Target, a Dps family protein from an uncultured Clostridium species: MHLEKELNVYLANQSVLHTKLHNLHWYVSGEGFFTIHLKLEELYTAMATEMDAVAELLLSSGFKPVASLKAQLAITTIKELADTKVSARKAMETVLADFTLMKDDAKKIATLADKDKKQAIVDLMSGYVAGFEKDIWMLNAYLG

Starting binder, a 65-residue minibinder: QPPPSRRAALLMFALDSLRRRYEAEGGTDPAEFRRFLRRQGFKDPEGAFRALSPEEQAAVRRVFQ

The site was a mostly helical surface of the target. Its nonpolar and aromatic residues included Ile36, Leu38, Met92, Trp137, Met138, Leu139, Ala141 and Tyr142, with the charged Glu31, Lys39, Glu41, Glu42, Lys134 and Asp135 around them. The binder lay against it mainly through helix 1, with some contact from helix 4. All structures and binding effects described here were computed, and none was measured. Each variant was made from the best design so far, the template, and compared with it.

The first variant was Pro3Arg/Arg6Lys. Pro3, in the binder's opening loop, had no lasting contact, while Arg6 in helix 1 rested on the target's Tyr142, near the like-charged Arg89. Predicted binding was essentially unchanged, and the template stayed. Arg3 found no partner, and Lys6 kept the Tyr142 contact and formed a salt bridge with the target's Glu31, to no evident benefit.

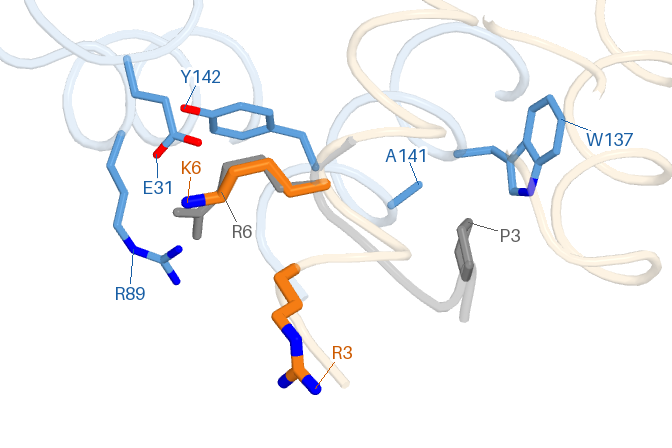
Pro3Arg/Arg6Lys near the target's Glu31, Arg89 and Tyr142, with old side chains gray, new ones orange and target residues blue. These views use one predicted model apiece and draw its polar contacts as dashes; only those that persist from model to model count as bonds in the text.

Ser17Lys/Arg20Asn came next, both in helix 1. Ser17 lay against the target's Leu38 and Glu42, and Arg20 paired with its Asp135, close to Lys39. The variant was predicted to bind worse and was dropped. It could not be placed reliably on the target. A long cation near the target's Lys39 or the loss of Arg20's salt bridge might have been responsible.

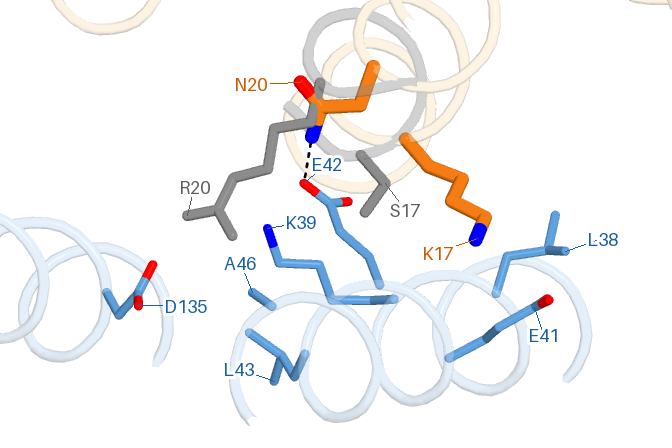
Ser17Lys/Arg20Asn beside the target's Leu38, Lys39, Glu42 and Asp135.

Ser17Val alone replaced the same small, polar residue next to the target's Leu38 and Glu42. The predicted effect was positive, and this became the template. Val17 kept both neighbors and added the target's Lys39, while the binder's Pro3 and Pro4 settled against the target's Gly144 and Ala141. A compact nonpolar group probably suited the leucine and the hydrocarbon stems of the charged side chains.

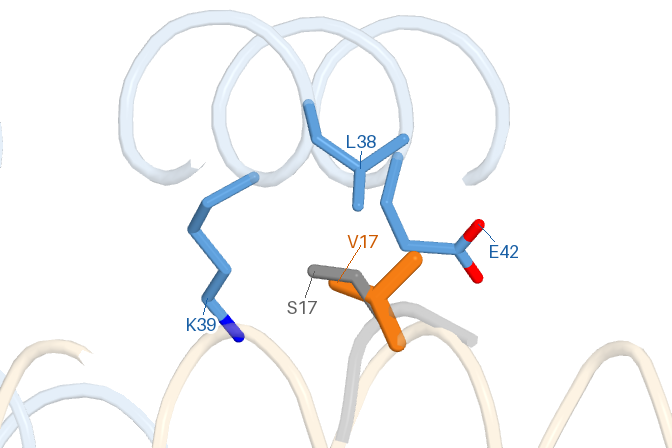
Ser17Val with the target's Leu38, Lys39 and Glu42.

Phe13Ser/Arg21Asn also fell in helix 1. Phe13 sat among the target's Thr35, Lys39, Met92, Met138, Leu139 and Tyr142, and Arg21 formed salt bridges with its Glu41 and Glu42. This variant was far inferior by the score and was discarded. No dependable binding geometry emerged. Serine would leave a largely nonpolar pocket unfilled, and asparagine would give up the charge pairing, so either could have contributed.

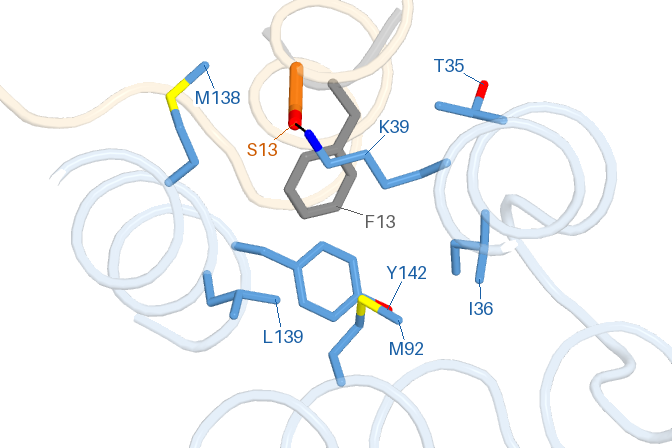
Phe13Ser among the target's Lys39, Met92, Met138, Leu139 and Tyr142.

In Pro3Phe/Ala9Gln, the outgoing proline touched the target's Gly144, and the alanine, in helix 1, fitted against its Ala141 and Tyr142. Much weaker binding was predicted, so neither mutation was kept. The variant's position on the target was uncertain. Glutamine may have been too large where the helix approached so closely, although the bulky Phe3 could not be ruled out.

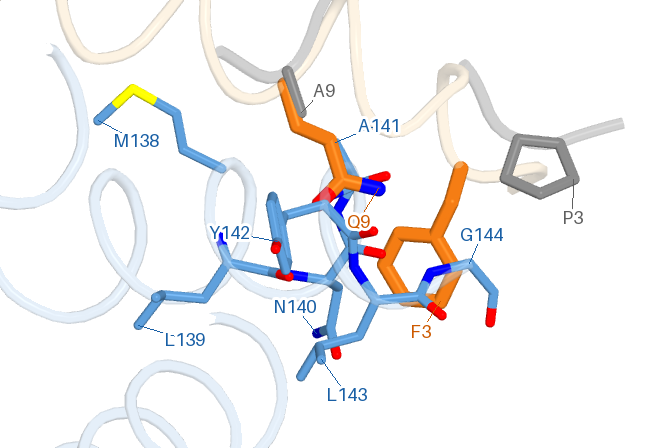
Pro3Phe/Ala9Gln laid onto the earlier design's pose, near the target's Ala141, Tyr142 and Gly144.

Ala14Leu/Arg20Lys altered a helix 1 alanine that grazed the target's Thr35 and an arginine that now lay near its Lys134. The pair was predicted to bind better and was carried forward. Leu14 brushed the target's Thr35 and Leu38, while the binder's Leu18 lost its hold on Leu38. Lys20 lay against the target's Glu42 and formed a salt bridge with it, though Lys39 was close. That pairing may have helped, but the two mutations were not tested separately.

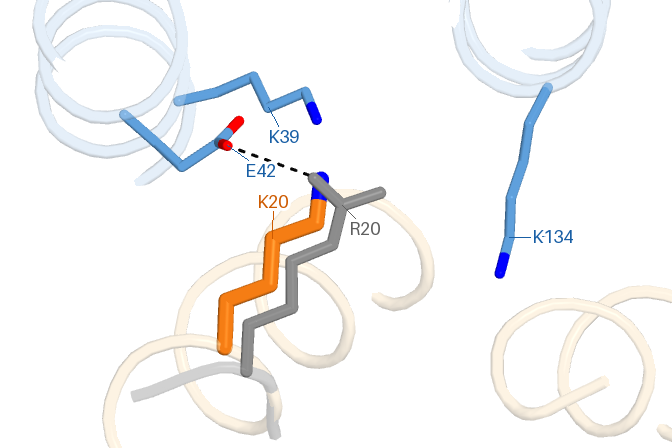
Arg20Lys with the target's Lys39, Glu42 and Lys134.

Arg6Leu/Phe13Ile followed. In this template Arg6 paired with the target's Glu31 and rested on Tyr142, and Phe13 still occupied the pocket between the target's Lys39, Met92, Met138, Leu139 and Tyr142. The predicted effect was neutral, leaving the template in place. Leu6 lay against Glu31 and Tyr142, and Ile13 reached Thr35, Lys39 and Tyr142 but lost the methionines and Leu139. Apparently a sizeable aliphatic residue could stand in for the ring, at least alongside Leu6.

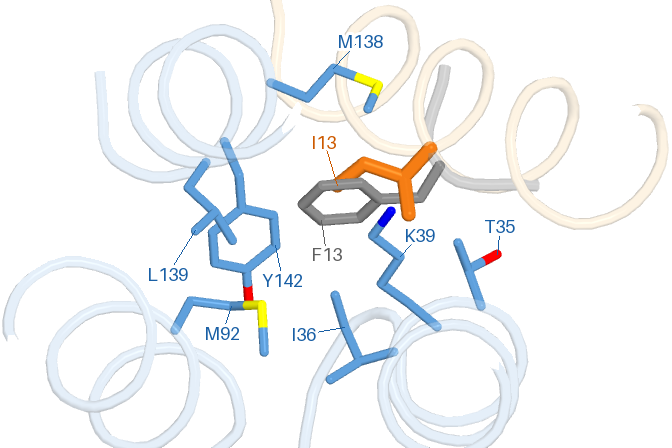
Phe13Ile among the target's Thr35, Lys39, Met92, Met138, Leu139 and Tyr142.

Pro3Ala/Met12Tyr changed the loop proline, by now clear of the target, and a helix 1 methionine spread across the target's Trp137, Met138 and Ala141. The predicted effect was strongly negative, and the variant was set aside. Ala3 touched nothing consistently. Tyr12 kept Met138 and hydrogen-bonded to the target's Asp135 but left Trp137 and Ala141. The binder's Phe13 also lost Met92, and its Asp16 lost Met138, although Val63 gained it. The rigid ring probably fitted less well than flexible methionine.

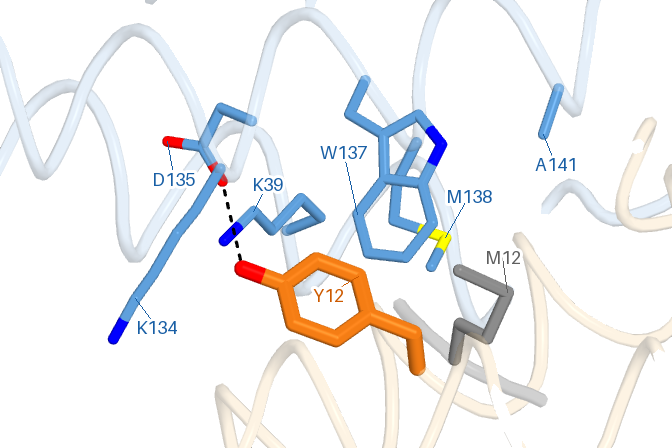
Met12Tyr with the target's Asp135, Trp137, Met138 and Ala141.

Ser5Pro replaced a residue at the start of helix 1 that had no regular partner on the target. It was inferior by the score and was not retained. Pro5 made no lasting contact either, so the interface did not explain the result. Proline restricts the backbone and might have altered how the helix began.

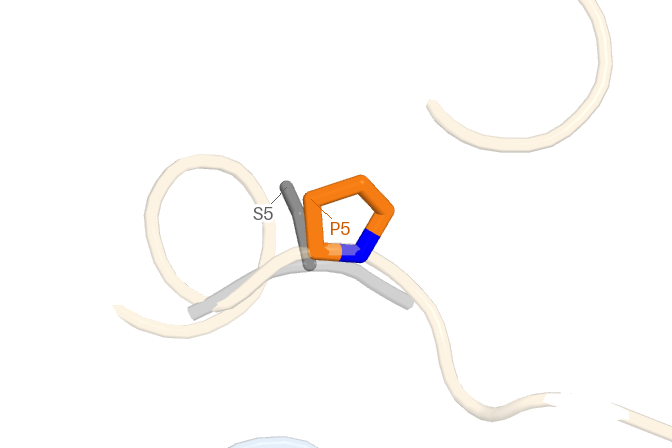
Ser5Pro, with no target residue near enough to be drawn.

The next variant was Asp16Val/Gln65Glu. Asp16, in helix 1, formed a salt bridge with the target's Lys39 and leaned on Met138, near the acidic Glu42 and Asp135. The binder's terminal Gln65 only skimmed the target's Lys134. The variant was predicted to bind much worse and was rejected. No trustworthy model of the complex resulted. Losing the partner for Lys39 was a plausible cause, though Glu65 may have shared in the effect.

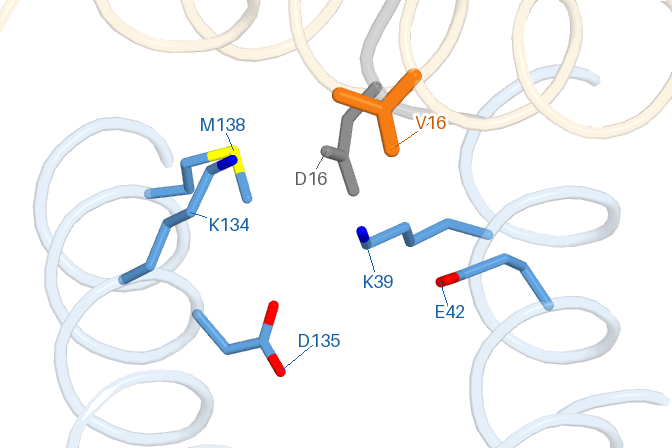
Asp16Val with the target's Lys39, Glu42, Asp135 and Met138.

Arg6Asn/Phe64Ser removed the arginine that met the target's Glu31 and Tyr142, and a helix 4 phenylalanine at the fringe of its Lys134. By the score it was greatly inferior, and the template stood. Asn6 hardly reached Tyr142, and Ser64 had no stable contact. The binder's Met12 lost the target's Ala141, while Val63 gained Met138. Poorer coverage of Tyr142 may have mattered, as might the loss of a large nonpolar residue from helix 4.

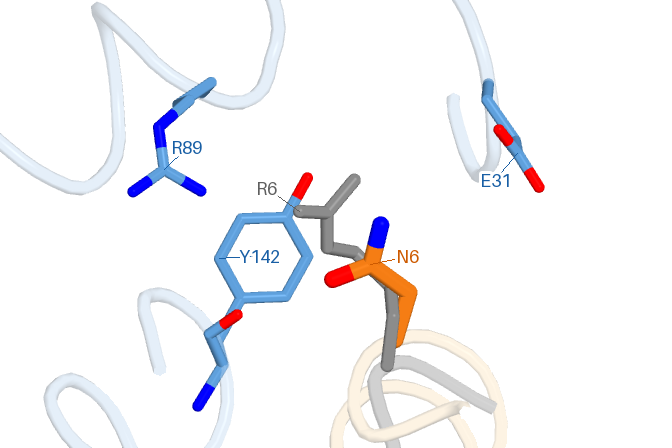
Arg6Asn near the target's Glu31, Arg89 and Tyr142.

Leu10Glu/Arg19Ser returned to helix 1. Leu10 nestled among the target's Gly32, Thr35, Ile36 and Tyr142, and Arg19 stood near the like-charged Lys134. Predicted binding fell sharply, and the variant went no further. Glu10 retained only Tyr142, Ser19 was out of contact, and the binder's Phe13 picked up Ile36. A carboxylate is costly to strip of water, which probably made it a poor occupant of the leucine's niche.

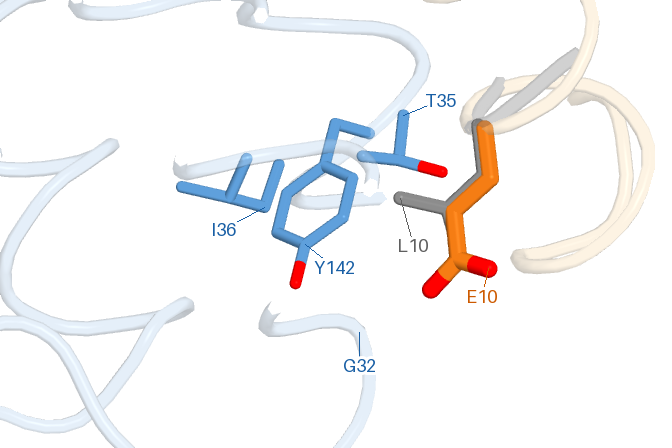
Leu10Glu with the target's Gly32, Thr35, Ile36 and Tyr142.

Leu10Glu/Leu14Phe combined the same substitution in that niche with a change to the leucine lightly touching the target's Thr35 and Leu38. The predicted effect was again strongly negative, and the template was kept. This time the binder could not be positioned with confidence. The shared Glu10 was the likeliest cause in both variants, though it was never tried alone.

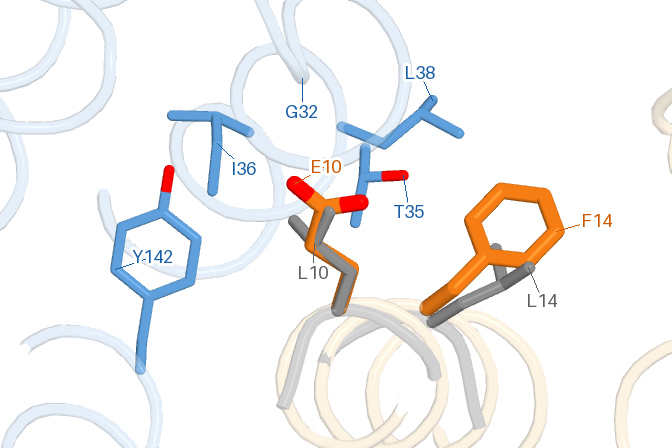
Leu10Glu/Leu14Phe beside the target's Gly32, Thr35, Ile36, Leu38 and Tyr142.

Ala8Leu/Leu18Tyr concerned two helix 1 residues that had no persistent contact with the target. The variant was superior by the score and became the template. Leu8 remained clear of the target, while Tyr18 just reached its Phe34 and Leu38. The binder's Leu14 settled onto Thr35, and Met12 lost Ala141. Extra cover along this nonpolar edge may have helped, but such light contacts were a weak explanation.

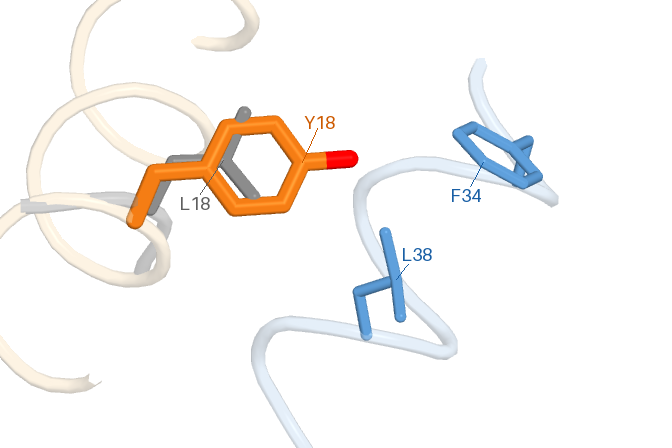
Leu18Tyr with the target's Phe34 and Leu38.

Arg6Val, on its own, replaced the arginine that paired with the target's Glu31, lay near Arg89 and rested on Tyr142. It made no appreciable difference to predicted binding and was not adopted. Val6 kept only Tyr142. The salt bridge therefore seemed dispensable, perhaps because repulsion from Arg89 disappeared with it. Lysine, leucine and valine had all maintained the tyrosine contact, whereas asparagine had scarcely done so.

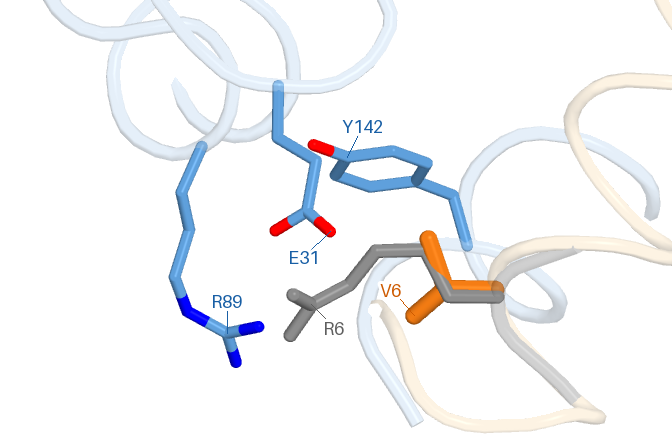
Arg6Val near the target's Glu31, Arg89 and Tyr142.

Pro3Ala/Phe64Leu changed the loop proline, still clear of the target, and the helix 4 residue that skirted the target's Lys134. Better binding was predicted, and both mutations entered the template. Neither new residue held a contact, so the interface offered no explanation. Leucine, unlike serine, may have preserved the binder's own packing. The result also suggested that Tyr12, rather than Ala3, had been the liability in Pro3Ala/Met12Tyr.

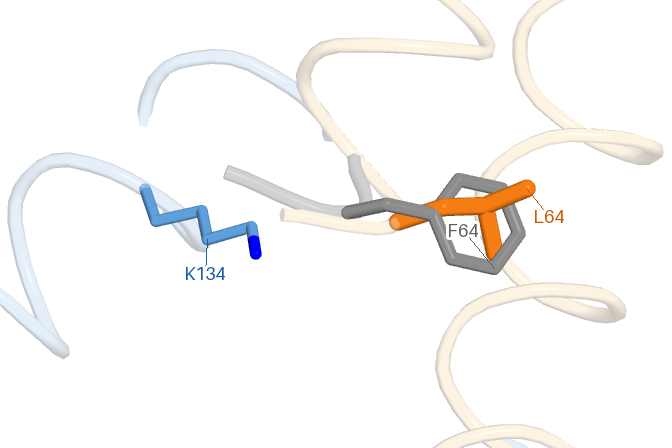
Phe64Leu near the target's Lys134.

Arg19Met/Arg21Leu replaced two helix 1 arginines, the first near the target's Lys134 and the second paired with its Glu41. The variant was predicted to bind worse and was not kept. Neither replacement engaged the target. The binder's Asp16 gained a salt bridge with Lys134, while its Ala59 lost Trp137. Giving up the Glu41 pairing may have outweighed any relief from repulsion, though neither mutation was isolated.

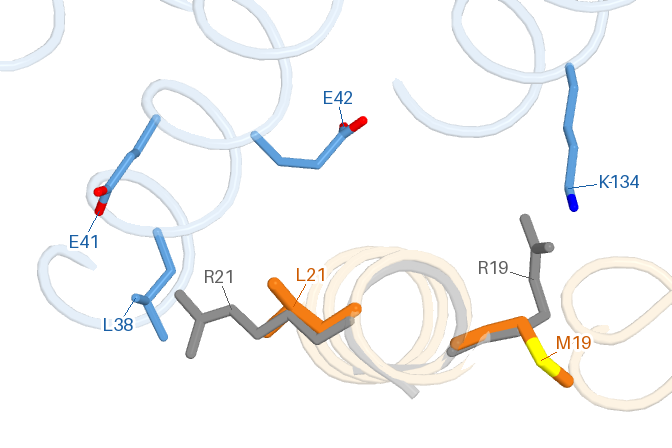
Arg19Met/Arg21Leu with the target's Glu41, Glu42 and Lys134.

The best design overall carried Pro3Ala/Ala8Leu/Ala14Leu/Ser17Val/Leu18Tyr/Arg20Lys/Phe64Leu. It was predicted to bind far better than the starting binder, with a confidently modelled interface.

Final binder: QPAPSRRLALLMFLLDVYRKRYEAEGGTDPAEFRRFLRRQGFKDPEGAFRALSPEEQAAVRRVLQ

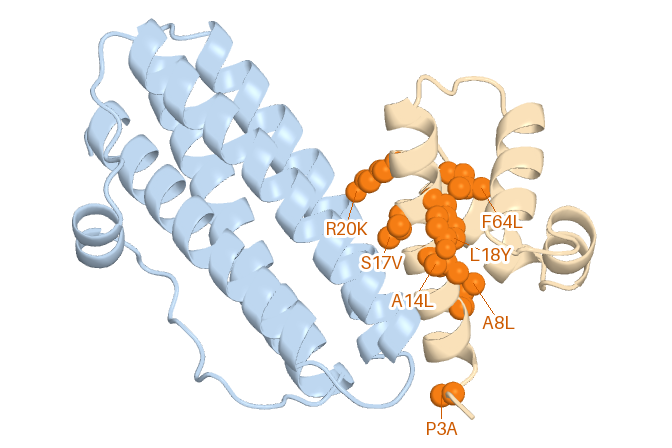
The final complex, with the target pale blue, the binder pale orange and side chains that differ from the start as orange spheres.

The predictions favored a nonpolar face on the binder's helix 1: small Ala9 against the target's Ala141 and Tyr142, Leu10 by its Ile36, flexible Met12 across its Trp137 and Met138, and a large hydrophobe, phenylalanine or possibly isoleucine, at binder position 13. Compact Val17, against the target's Lys39 and Glu42, was the only gain traced to a single mutation. Binder position 6 accepted basic or aliphatic residues that covered the target's Tyr142, and Ala59, Arg62 and Val63 of helix 4 rested on the target's Trp137.

Around this core, the predictions favored keeping the binder's Asp16 for the target's Lys39, Arg21 for its Glu41, and Lys20 beside its Glu42. They disfavored proline at binder position 5 and, on the evidence of paired mutations only, glutamine at 9, an acid at 10, tyrosine at 12, serine at 13 or 64, lysine at 17, and removing the charges at 16 and 19 to 21.